# Substitutions in a minibinder against PhnG

The target was the phosphonate C-P lyase system protein PhnG from Staphylococcaceae.

Target sequence: MNKKRWTSLFIKYGKEEATDFLDTYRNAVPFQIISEPTEGLTMIKVREHAENSLFYIGEMLVTETKIRQEQTIGLGVVKGSNRNLSMAVAFIDLCFSLDLLTDELEQILESLEVKEAAYIEARTQEILKTKVDFDMMAE

Starting minibinder: GLSESALNQIYEVASEIMEAYIDEGMRVYAEVDADRENKIATVYVYERNPYSDEDEYELVDTFTFKFKDN

Modelled complex:
Amino acid sequence: MNKKRWTSLFIKYGKEEATDFLDTYRNAVPFQIISEPTEGLTMIKVREHAENSLFYIGEMLVTETKIRQEQTIGLGVVKGSNRNLSMAVAFIDLCFSLDLLTDELEQILESLEVKEAAYIEARTQEILKTKVDFDMMAE
Amino acid sequence: GLSESALNQIYEVASEIMEAYIDEGMRVYAEVDADRENKIATVYVYERNPYSDEDEYELVDTFTFKFKDN
Repeated sequence: MNKKRWTSLFIKYGKEEATDFLDTYRNAVPFQIISEPTEGLTMIKVREHAENSLFYIGEMLVTETKIRQEQTIGLGVVKGSNRNLSMAVAFIDLCFSLDLLTDELEQILESLEVKEAAYIEARTQEILKTKVDFDMMAE
Repeated sequence: GLSESALNQIYEVASEIMEAYIDEGMRVYAEVDADRENKIATVYVYERNPYSDEDEYELVDTFTFKFKDN
């Protein structure tokens, strides 16, 4: 499973599973913390065409962590102020990059895919219900 | 300048795109090129190079949309 996919699954459906995995295995996989979990702001900038002026219209809070085992980096970037989740994602990234604990991680990810499928099914039923109600009103 | 309504529309689109990338674990920011005359905005999404200590960014998405003049 590629990094974008498993990251999305943990962030959307498995925050507790990610932090529990970190708590369970962090002492079994040695690593250095290169950048402690730290909140930062990321920006949305607008350049207006005619004036060529640049200004900020918004910002988002992210938490970022960088860890390392020898030459291998683990990175955790998450929305909001969530240092534990940022660290957990960095640790999972490191484990995948080292090909460690992949069976344990794939079991967790399979359970998160079930949660995703259930969420999608529930969302689809809500949309279909709304469409039927709208069609009845239009008649 | 751009109206408050135009800026809100641009913010909503850009923030939605950025959140999708952040939910994939990417460190991103957005720059928007806004053409007030034609009411066209182009969102450029840049990702910070995760392996560099320098502020090095790579373009990862471009999205163009029209906004309403209110």

All structures and binding changes here were predicted computationally, not measured.

## Mutant 1: alanine 14 to lysine, arginine 36 to tyrosine

In the binder, helix residue Ala14 rested against target Ile44, and loop residue Arg36 grazed target Glu48. The model suggested that these substitutions left affinity far lower than before, so the starting design remained the current lead.

The mutant could not be placed reliably on the target. A long, charged lysine probably fitted poorly against hydrophobic Ile44, although the tyrosine may have contributed.

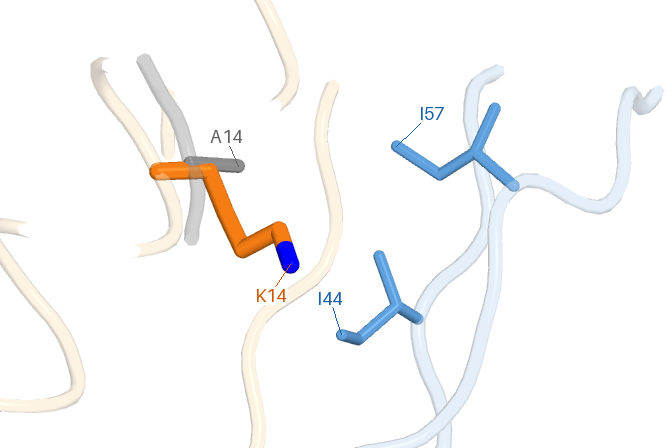
Alanine 14 to lysine, with the old side chain gray, the new one orange, and target Ile44 and Ile57 blue. Dashes in these pictures mark polar contacts in a single prediction; the text follows the consensus of the predictions, so the two can differ.

## Mutant 2: aspartate 23 to glutamate, aspartate 35 to methionine

Binder Asp23, on the helix, brushed target Thr7, Ser8, Ile11 and Lys12, while Asp35, on the binder's first strand, lay against target His49. With both substitutions, the binder was predicted to hold the target about as firmly, and neither was kept.

Glu23 formed a salt bridge with Lys12 and Met35 stayed against His49, but binder Glu19 left target Met60. The new charge pair brought no evident net gain.

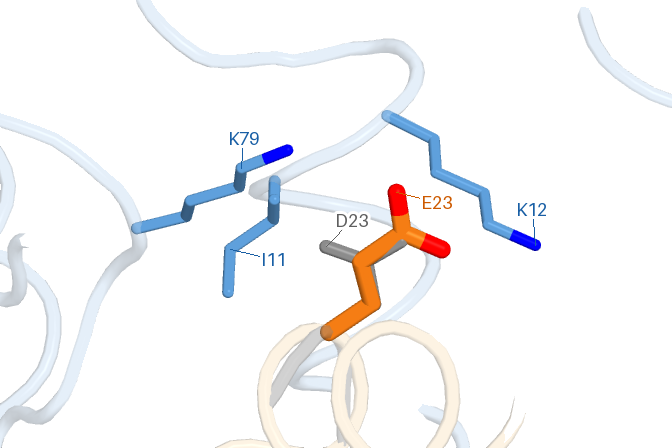
Aspartate 23 to glutamate, with target Ile11, Lys12 and Lys79.

## Mutant 3: isoleucine 10 to glutamine, alanine 30 to phenylalanine

Ile10 on the binder's helix contacted target Ile57. Ala30 on its strand made backbone hydrogen bonds with target Met43 and Lys45 and touched Ile44. Once both were replaced, the computed verdict for binding was severe impairment, and the current lead stood.

Gln10 only skimmed target Val46 and Ile57, while Phe30 kept alanine's contacts. Lost hydrophobic packing, crowding by the ring, or both could have been responsible.

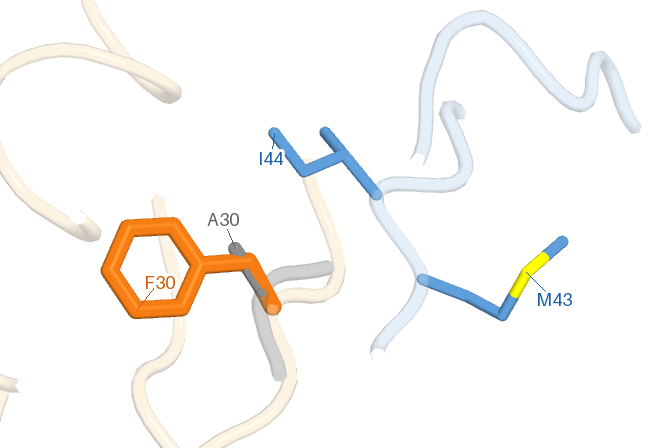
Alanine 30 to phenylalanine, with target Met43 and Ile44.

## Mutant 4: glutamate 24 to methionine, alanine 30 to valine

Binder Glu24, late in the helix, leaned on target Lys4, and Ala30 sat against target Ile44. Set against the current lead, this mutant's predicted binding was superior, and both substitutions were carried forward.

The new residues kept the same partners. Binder Ile22 also reached target Met60, and binder Asp33 gained a hydrogen bond to target His49. Valine favors strands and may have fitted snugly against Ile44, but its effect was not separated from methionine's.

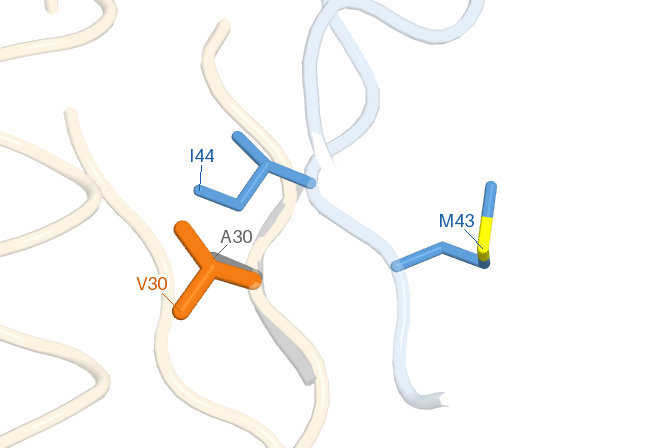
Alanine 30 to valine, with target Met43 and Ile44.

## Mutant 5: valine 30 to phenylalanine, glutamate 31 to isoleucine

On the binder's strand, Val30 touched target Ile44, while Glu31 made a salt bridge with target Arg47 and contacted Leu54. The model put affinity lower than before, so the pair was dropped.

Phe30 preserved the backbone pairing, but Ile31 only brushed target Lys45 and Leu54, and binder Asp33 took over the bridge. This second setback involving Phe30 suggested that the ring was too bulky, without isolating it.

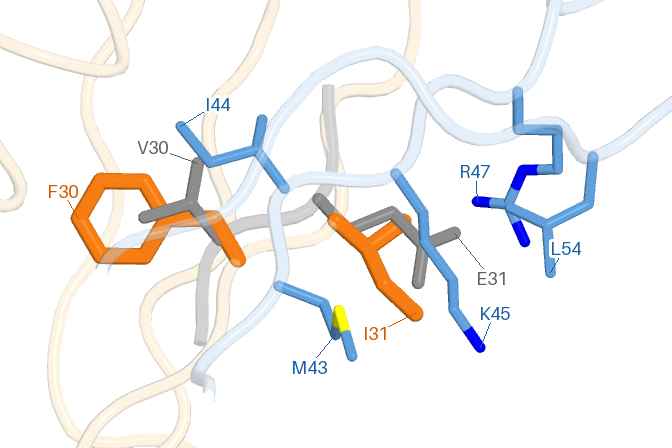
Valine 30 to phenylalanine and glutamate 31 to isoleucine, with target Ile44, Lys45, Arg47 and Leu54.

## Mutant 6: methionine 18 to valine, arginine 36 to tyrosine

From the binder's helix, Met18 spanned target Thr42, Ile44 and Met60, while loop residue Arg36 just reached target Glu48. With these substitutions, the binder was expected to hold the target less firmly, and the current lead stayed.

Val18 no longer reached Thr42, and Tyr36 found no lasting partner. Binder Ala14 also lost Ile44, and binder Arg27 lost its hydrogen bond to Thr42. Valine, shorter and less suited to helices, plausibly underfilled this patch.

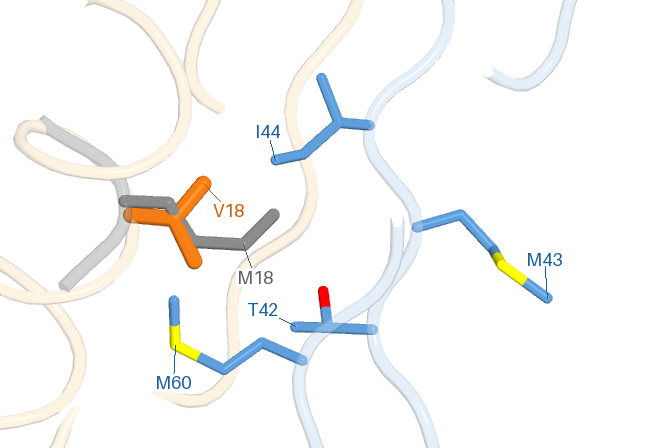
Methionine 18 to valine, with target Thr42, Met43, Ile44 and Met60.

## Mutant 7: methionine 26 to tryptophan, aspartate 35 to threonine

Binder loop residue Met26 lay against target Lys4, and strand residue Asp35 touched and hydrogen-bonded to target His49. When both were changed, the predicted verdict was a large impairment of binding, and neither substitution was kept.

Trp26 still met Lys4, but Thr35 hardly reached His49, which also lost its bond from binder Asp33. Binder Asp23 and Tyr51 came away from target Ile11 and Leu75, respectively. Looser contact around His49 may have mattered, as may tryptophan's bulk.

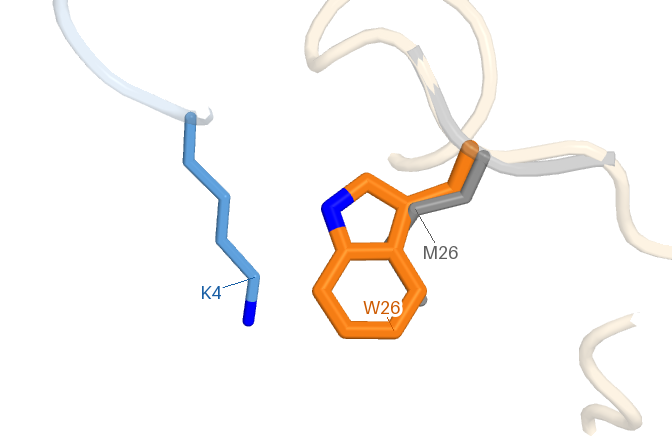
Methionine 26 to tryptophan, with target Lys4.

## Mutant 8: methionine 18 to histidine, tyrosine 29 to aspartate

Binder Met18 covered target Thr42, Ile44 and Met60, while Tyr29 on the strand made only glancing contact with target Thr42, Met43 and Lys45. Compared with the current lead, this mutant's modelled binding was superior, and it took over as lead.

His18 kept methionine's partners, added Met43 and hydrogen-bonded to Thr42. Asp29 hydrogen-bonded to the backbone of Met43. Together these bonds may have outweighed losses elsewhere, including binder Arg27's bond to the backbone of target Leu41.

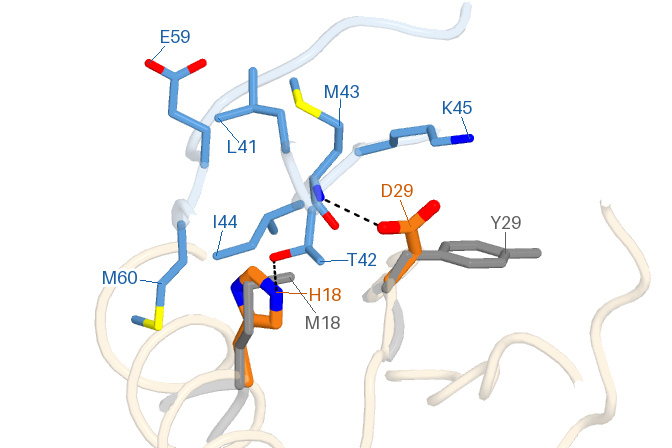
Methionine 18 to histidine and tyrosine 29 to aspartate, with target Thr42, Met43, Ile44, Lys45 and Met60.

## Mutant 9: arginine 27 to tyrosine, proline 50 to leucine

Both positions were in binder loops. Arg27 lay across target Val62 and Val77 and formed a salt bridge with Glu64. Pro50 touched target Leu75 and bonded to Lys66 through its own backbone. The model left affinity about where it was, so the current lead was unchanged.

Tyr27 contacted target Thr42, Val62, Glu64 and Val77, and Leu50 retained proline's interactions. The ring's packing may have compensated for the lost salt bridge.

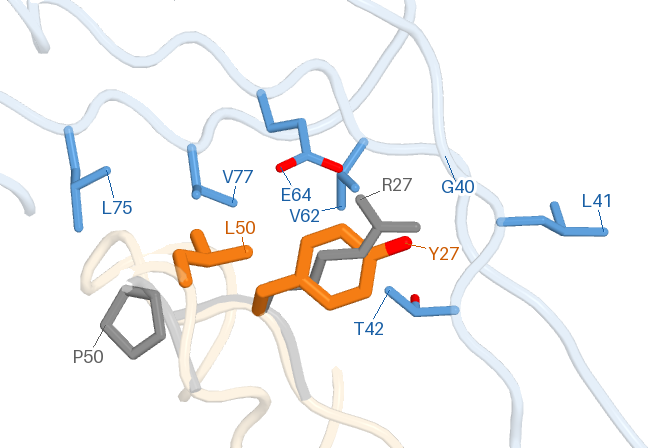
Arginine 27 to tyrosine and proline 50 to leucine, with target Thr42, Val62, Glu64, Leu75 and Val77.

## Mutant 10: glycine 1 to alanine, glutamate 31 to asparagine

The binder's terminal Gly1 grazed target Glu51, and Glu31 on the strand paired with target Arg47. With both substitutions, the binder was computed to hold on about as firmly, and neither was adopted.

Ala1 made a backbone hydrogen bond to Glu51, while Asn31 gave up the salt bridge and only skimmed target Lys45. Either the bridge was dispensable or the new bond offset its loss.

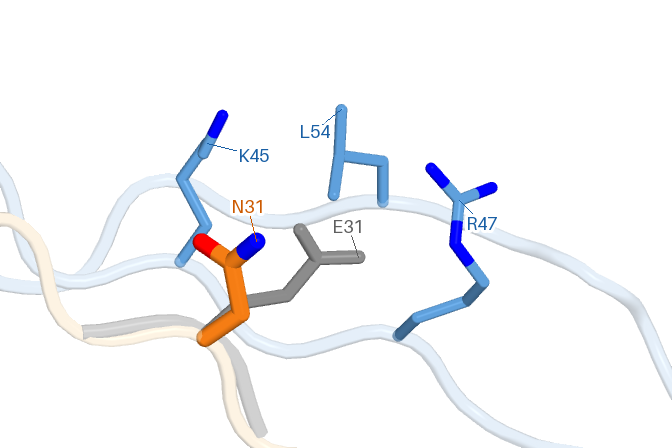
Glutamate 31 to asparagine, with target Lys45, Arg47 and Leu54.

## Mutant 11: leucine 7 to isoleucine, proline 50 to leucine

Binder Leu7, early in the helix, rested on target Phe55, and loop residue Pro50 on target Leu75. With the pair introduced, the predicted verdict for binding was essentially no change, and the current lead stood.

Both replacements kept those partners, consistent with one nonpolar side chain standing in for another. Binder Arg27 rearranged its contacts and binder His18 lost target Met60, at no apparent net cost.

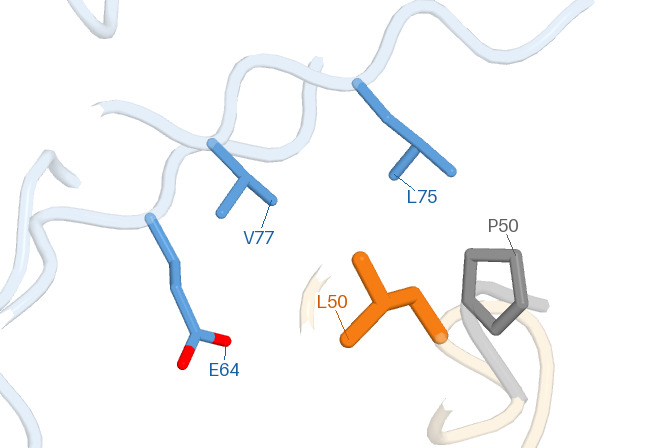
Proline 50 to leucine, with target Glu64, Leu75 and Val77.

## Mutant 12: aspartate 29 to phenylalanine, alanine 34 to tyrosine

On the binder's strand, Asp29 bonded to the backbone of target Met43, and Ala34 paired backbone to backbone with target Arg47 and His49. Against the current lead, predicted binding was inferior, and the mutant was set aside.

Phe29 traded the hydrogen bond for contact with target Lys45, while Tyr34 maintained the pairing. The missing bond was one plausible cause, and extra bulk at position 34 another.

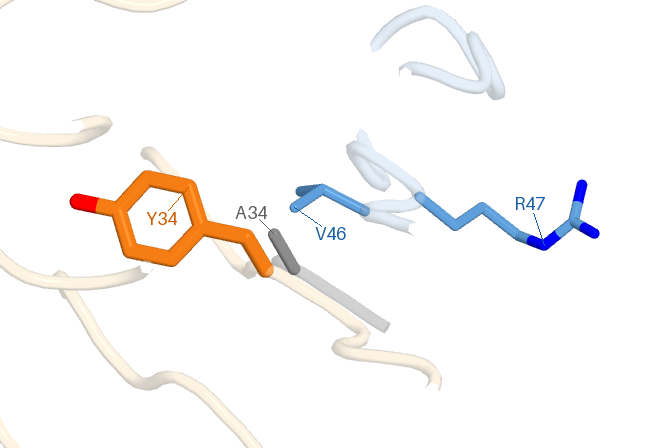
Alanine 34 to tyrosine, with target Val46 and Arg47.

## Mutant 13: glutamate 31 to arginine, alanine 34 to glutamate

Both binder strand residues engaged target Arg47, Glu31 through its charge and Ala34 through its backbone. The model indicated lower affinity than before, so neither substitution was retained.

Arg31 placed a positive charge beside Arg47, probably causing repulsion. Glu34 kept the backbone bonds and pressed against target Val46 and Glu48, while binder Leu2 lost Glu48, perhaps displaced by the larger side chain.

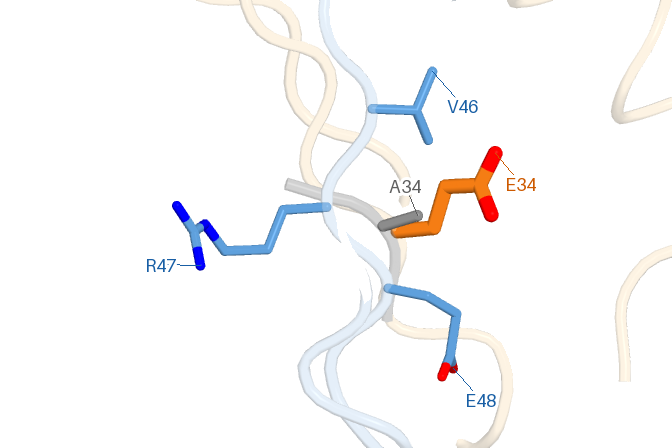
Alanine 34 to glutamate, with target Val46, Arg47 and Glu48.

## Mutant 14: glutamate 19 to threonine, aspartate 23 to glutamate

These binder helix residues both formed salt bridges with target Lys79. Glu19 also touched target Met60, and Asp23 target Lys12. With the substitutions, the binder's predicted grip was about as firm, and the current lead stayed.

Thr19 kept Met60, but Glu23 made only faint contacts, and both bridges disappeared. They probably contributed little, as is common when water competes for charged groups.

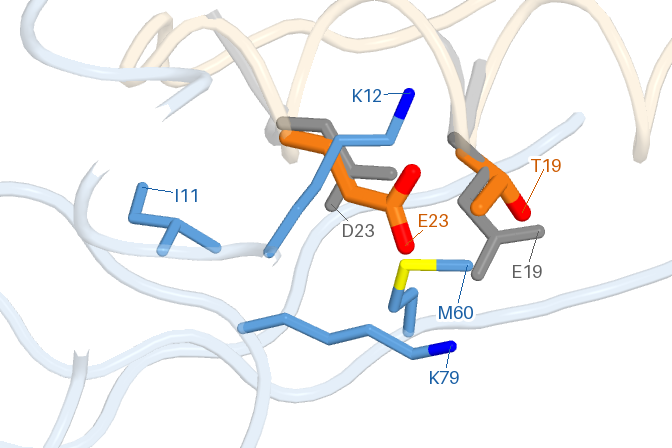
Aspartate 23 to glutamate and glutamate 19 to threonine, with target Ile11, Lys12, Met60 and Lys79.

## Mutant 15: methionine 26 to tryptophan, alanine 34 to histidine

Binder Met26 contacted target Lys4 from its loop, and Ala34 paired with the backbone of target Arg47 and His49. After both were replaced, the computed verdict for binding was impairment, and the pair was discarded.

Trp26 stayed on Lys4. His34 lay against His49 and still bonded to it, but lost the Arg47 pairing, and binder Leu2 again left target Glu48. The strand pairing may have frayed, though tryptophan could have shared the blame.

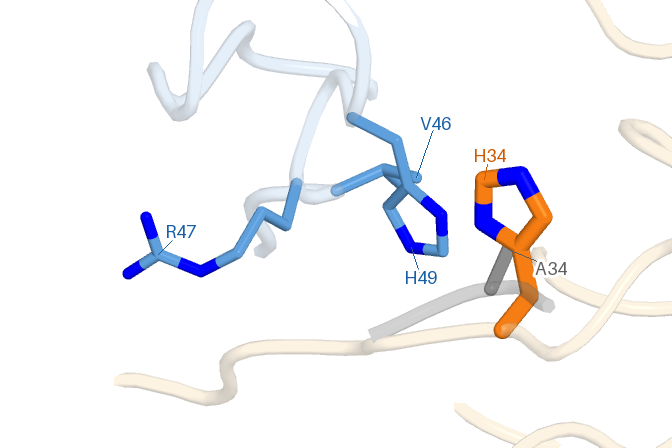
Alanine 34 to histidine, with target Val46, Arg47 and His49.

## Mutant 16: leucine 2 to glutamate, aspartate 29 to histidine

Leu2, in the binder's opening loop, leaned on target Glu48, and strand residue Asp29 bonded to target Met43. Beside the current lead, this mutant's modelled binding was inferior, and it was not kept.

Glu2 brought a negative charge close to Glu48, and His29 touched Met43 without the hydrogen bond. Repulsion and the lost bond were both credible causes.

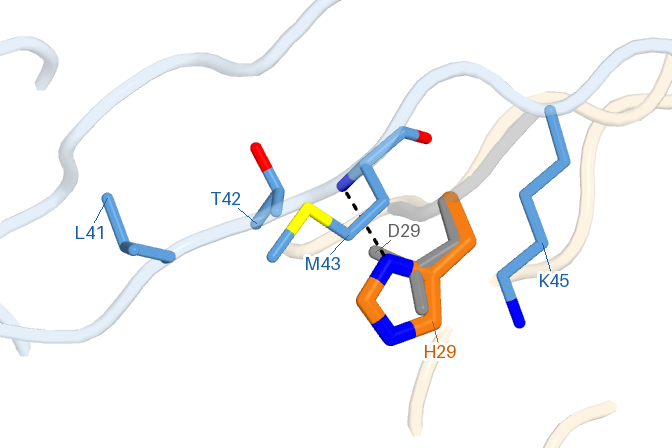
Aspartate 29 to histidine, with target Leu41, Thr42, Met43 and Lys45.

## Mutant 17: histidine 18 to asparagine, alanine 34 to leucine

From the binder's helix, His18 bonded to target Thr42 and packed against it, Met43, Ile44 and Met60. Strand residue Ala34 paired with target Arg47 and His49. The model suggested that affinity fell, leaving the current lead in place.

Asn18 kept the hydrogen bond but packed only against Ile44, hinting that the bond alone was insufficient. Leu34 stayed paired and added target Val46, while target Glu48 exchanged binder Leu2 for a salt bridge with binder Arg36. Either substitution could have been costly.

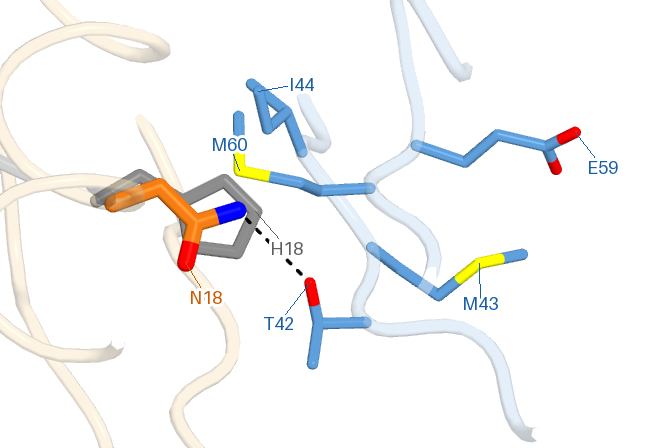
Histidine 18 to asparagine, with target Thr42, Met43, Ile44 and Met60.

## Mutant 18: arginine 27 to glutamine, proline 50 to valine

In the binder's loops, Arg27 engaged target Val62, Val77 and Glu64, and Pro50 met target Leu75 and Lys66. With these substitutions, the binder was predicted to hold the target less firmly, so neither was carried forward.

Gln27 retained only Val62, whereas Val50 kept proline's contacts and added Glu64. Since tyrosine had been tolerated at position 27, reduced coverage seemed a likelier cause than lost charge alone, though valine's part was unresolved.

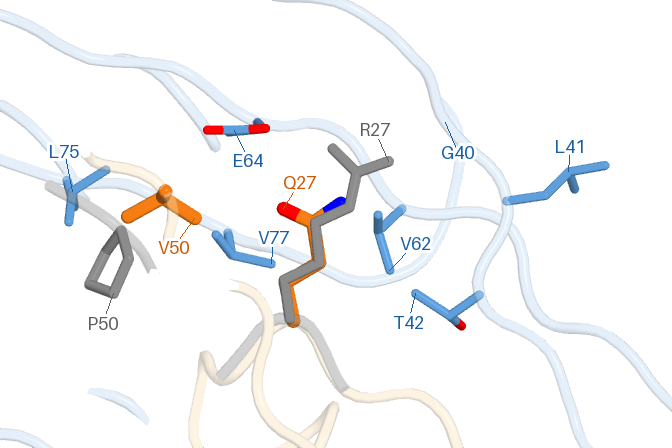
Arginine 27 to glutamine and proline 50 to valine, with target Val62, Glu64, Leu75 and Val77.

## The final design

The best design was mutant 8, which combined glutamate 24 to methionine and alanine 30 to valine with methionine 18 to histidine and tyrosine 29 to aspartate. It was predicted to bind far better than the starting design, with a confidently modelled interface.

Final sequence: GLSESALNQIYEVASEIHEAYIDMGMRVDVEVDADRENKIATVYVYERNPYSDEDEYELVDTFTFKFKDN

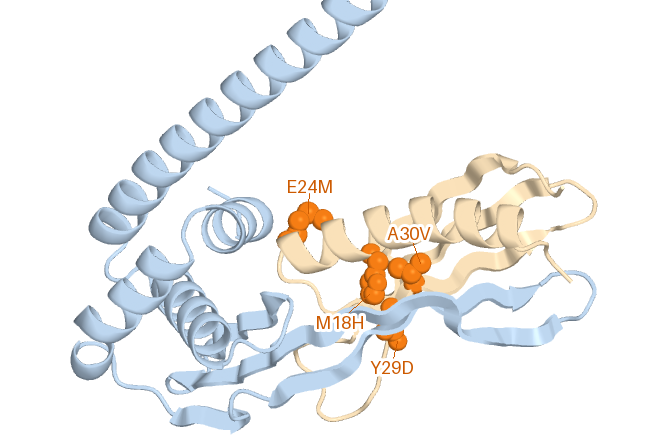
The final complex, with the target pale blue, the binder pale orange, and side chains that differ from the start as orange spheres.

## What the predictions favored against PhnG

Substitutions came in pairs, so preferences at single positions remained inferences. The predictions favored a binder strand paired through positions 30, 32 and 34 with the target backbone from Met43 to His49. Valine suited position 30 and alanine position 34, with a hydrogen-bonding aspartate at 29 and a residue at 35 able to reach target His49.

On the binder's helix, they favored histidine at 18, combining a bond to target Thr42 with broad packing, alongside Leu7, Tyr11 and Ile22 on the target's hydrophobic strand residues. Loop position 27 did best with a large side chain, arginine or tyrosine, reaching target Glu64 and Val77. Position 50 accepted proline or leucine, and several salt bridges appeared expendable.

The predictions argued against phenylalanine at 30, larger residues at 34, shorter ones at 18 and like charges beside target Arg47 or Glu48. Glutamine at 10, lysine at 14, tryptophan at 26 and tyrosine at 36 also appeared only in mutants expected to bind more weakly.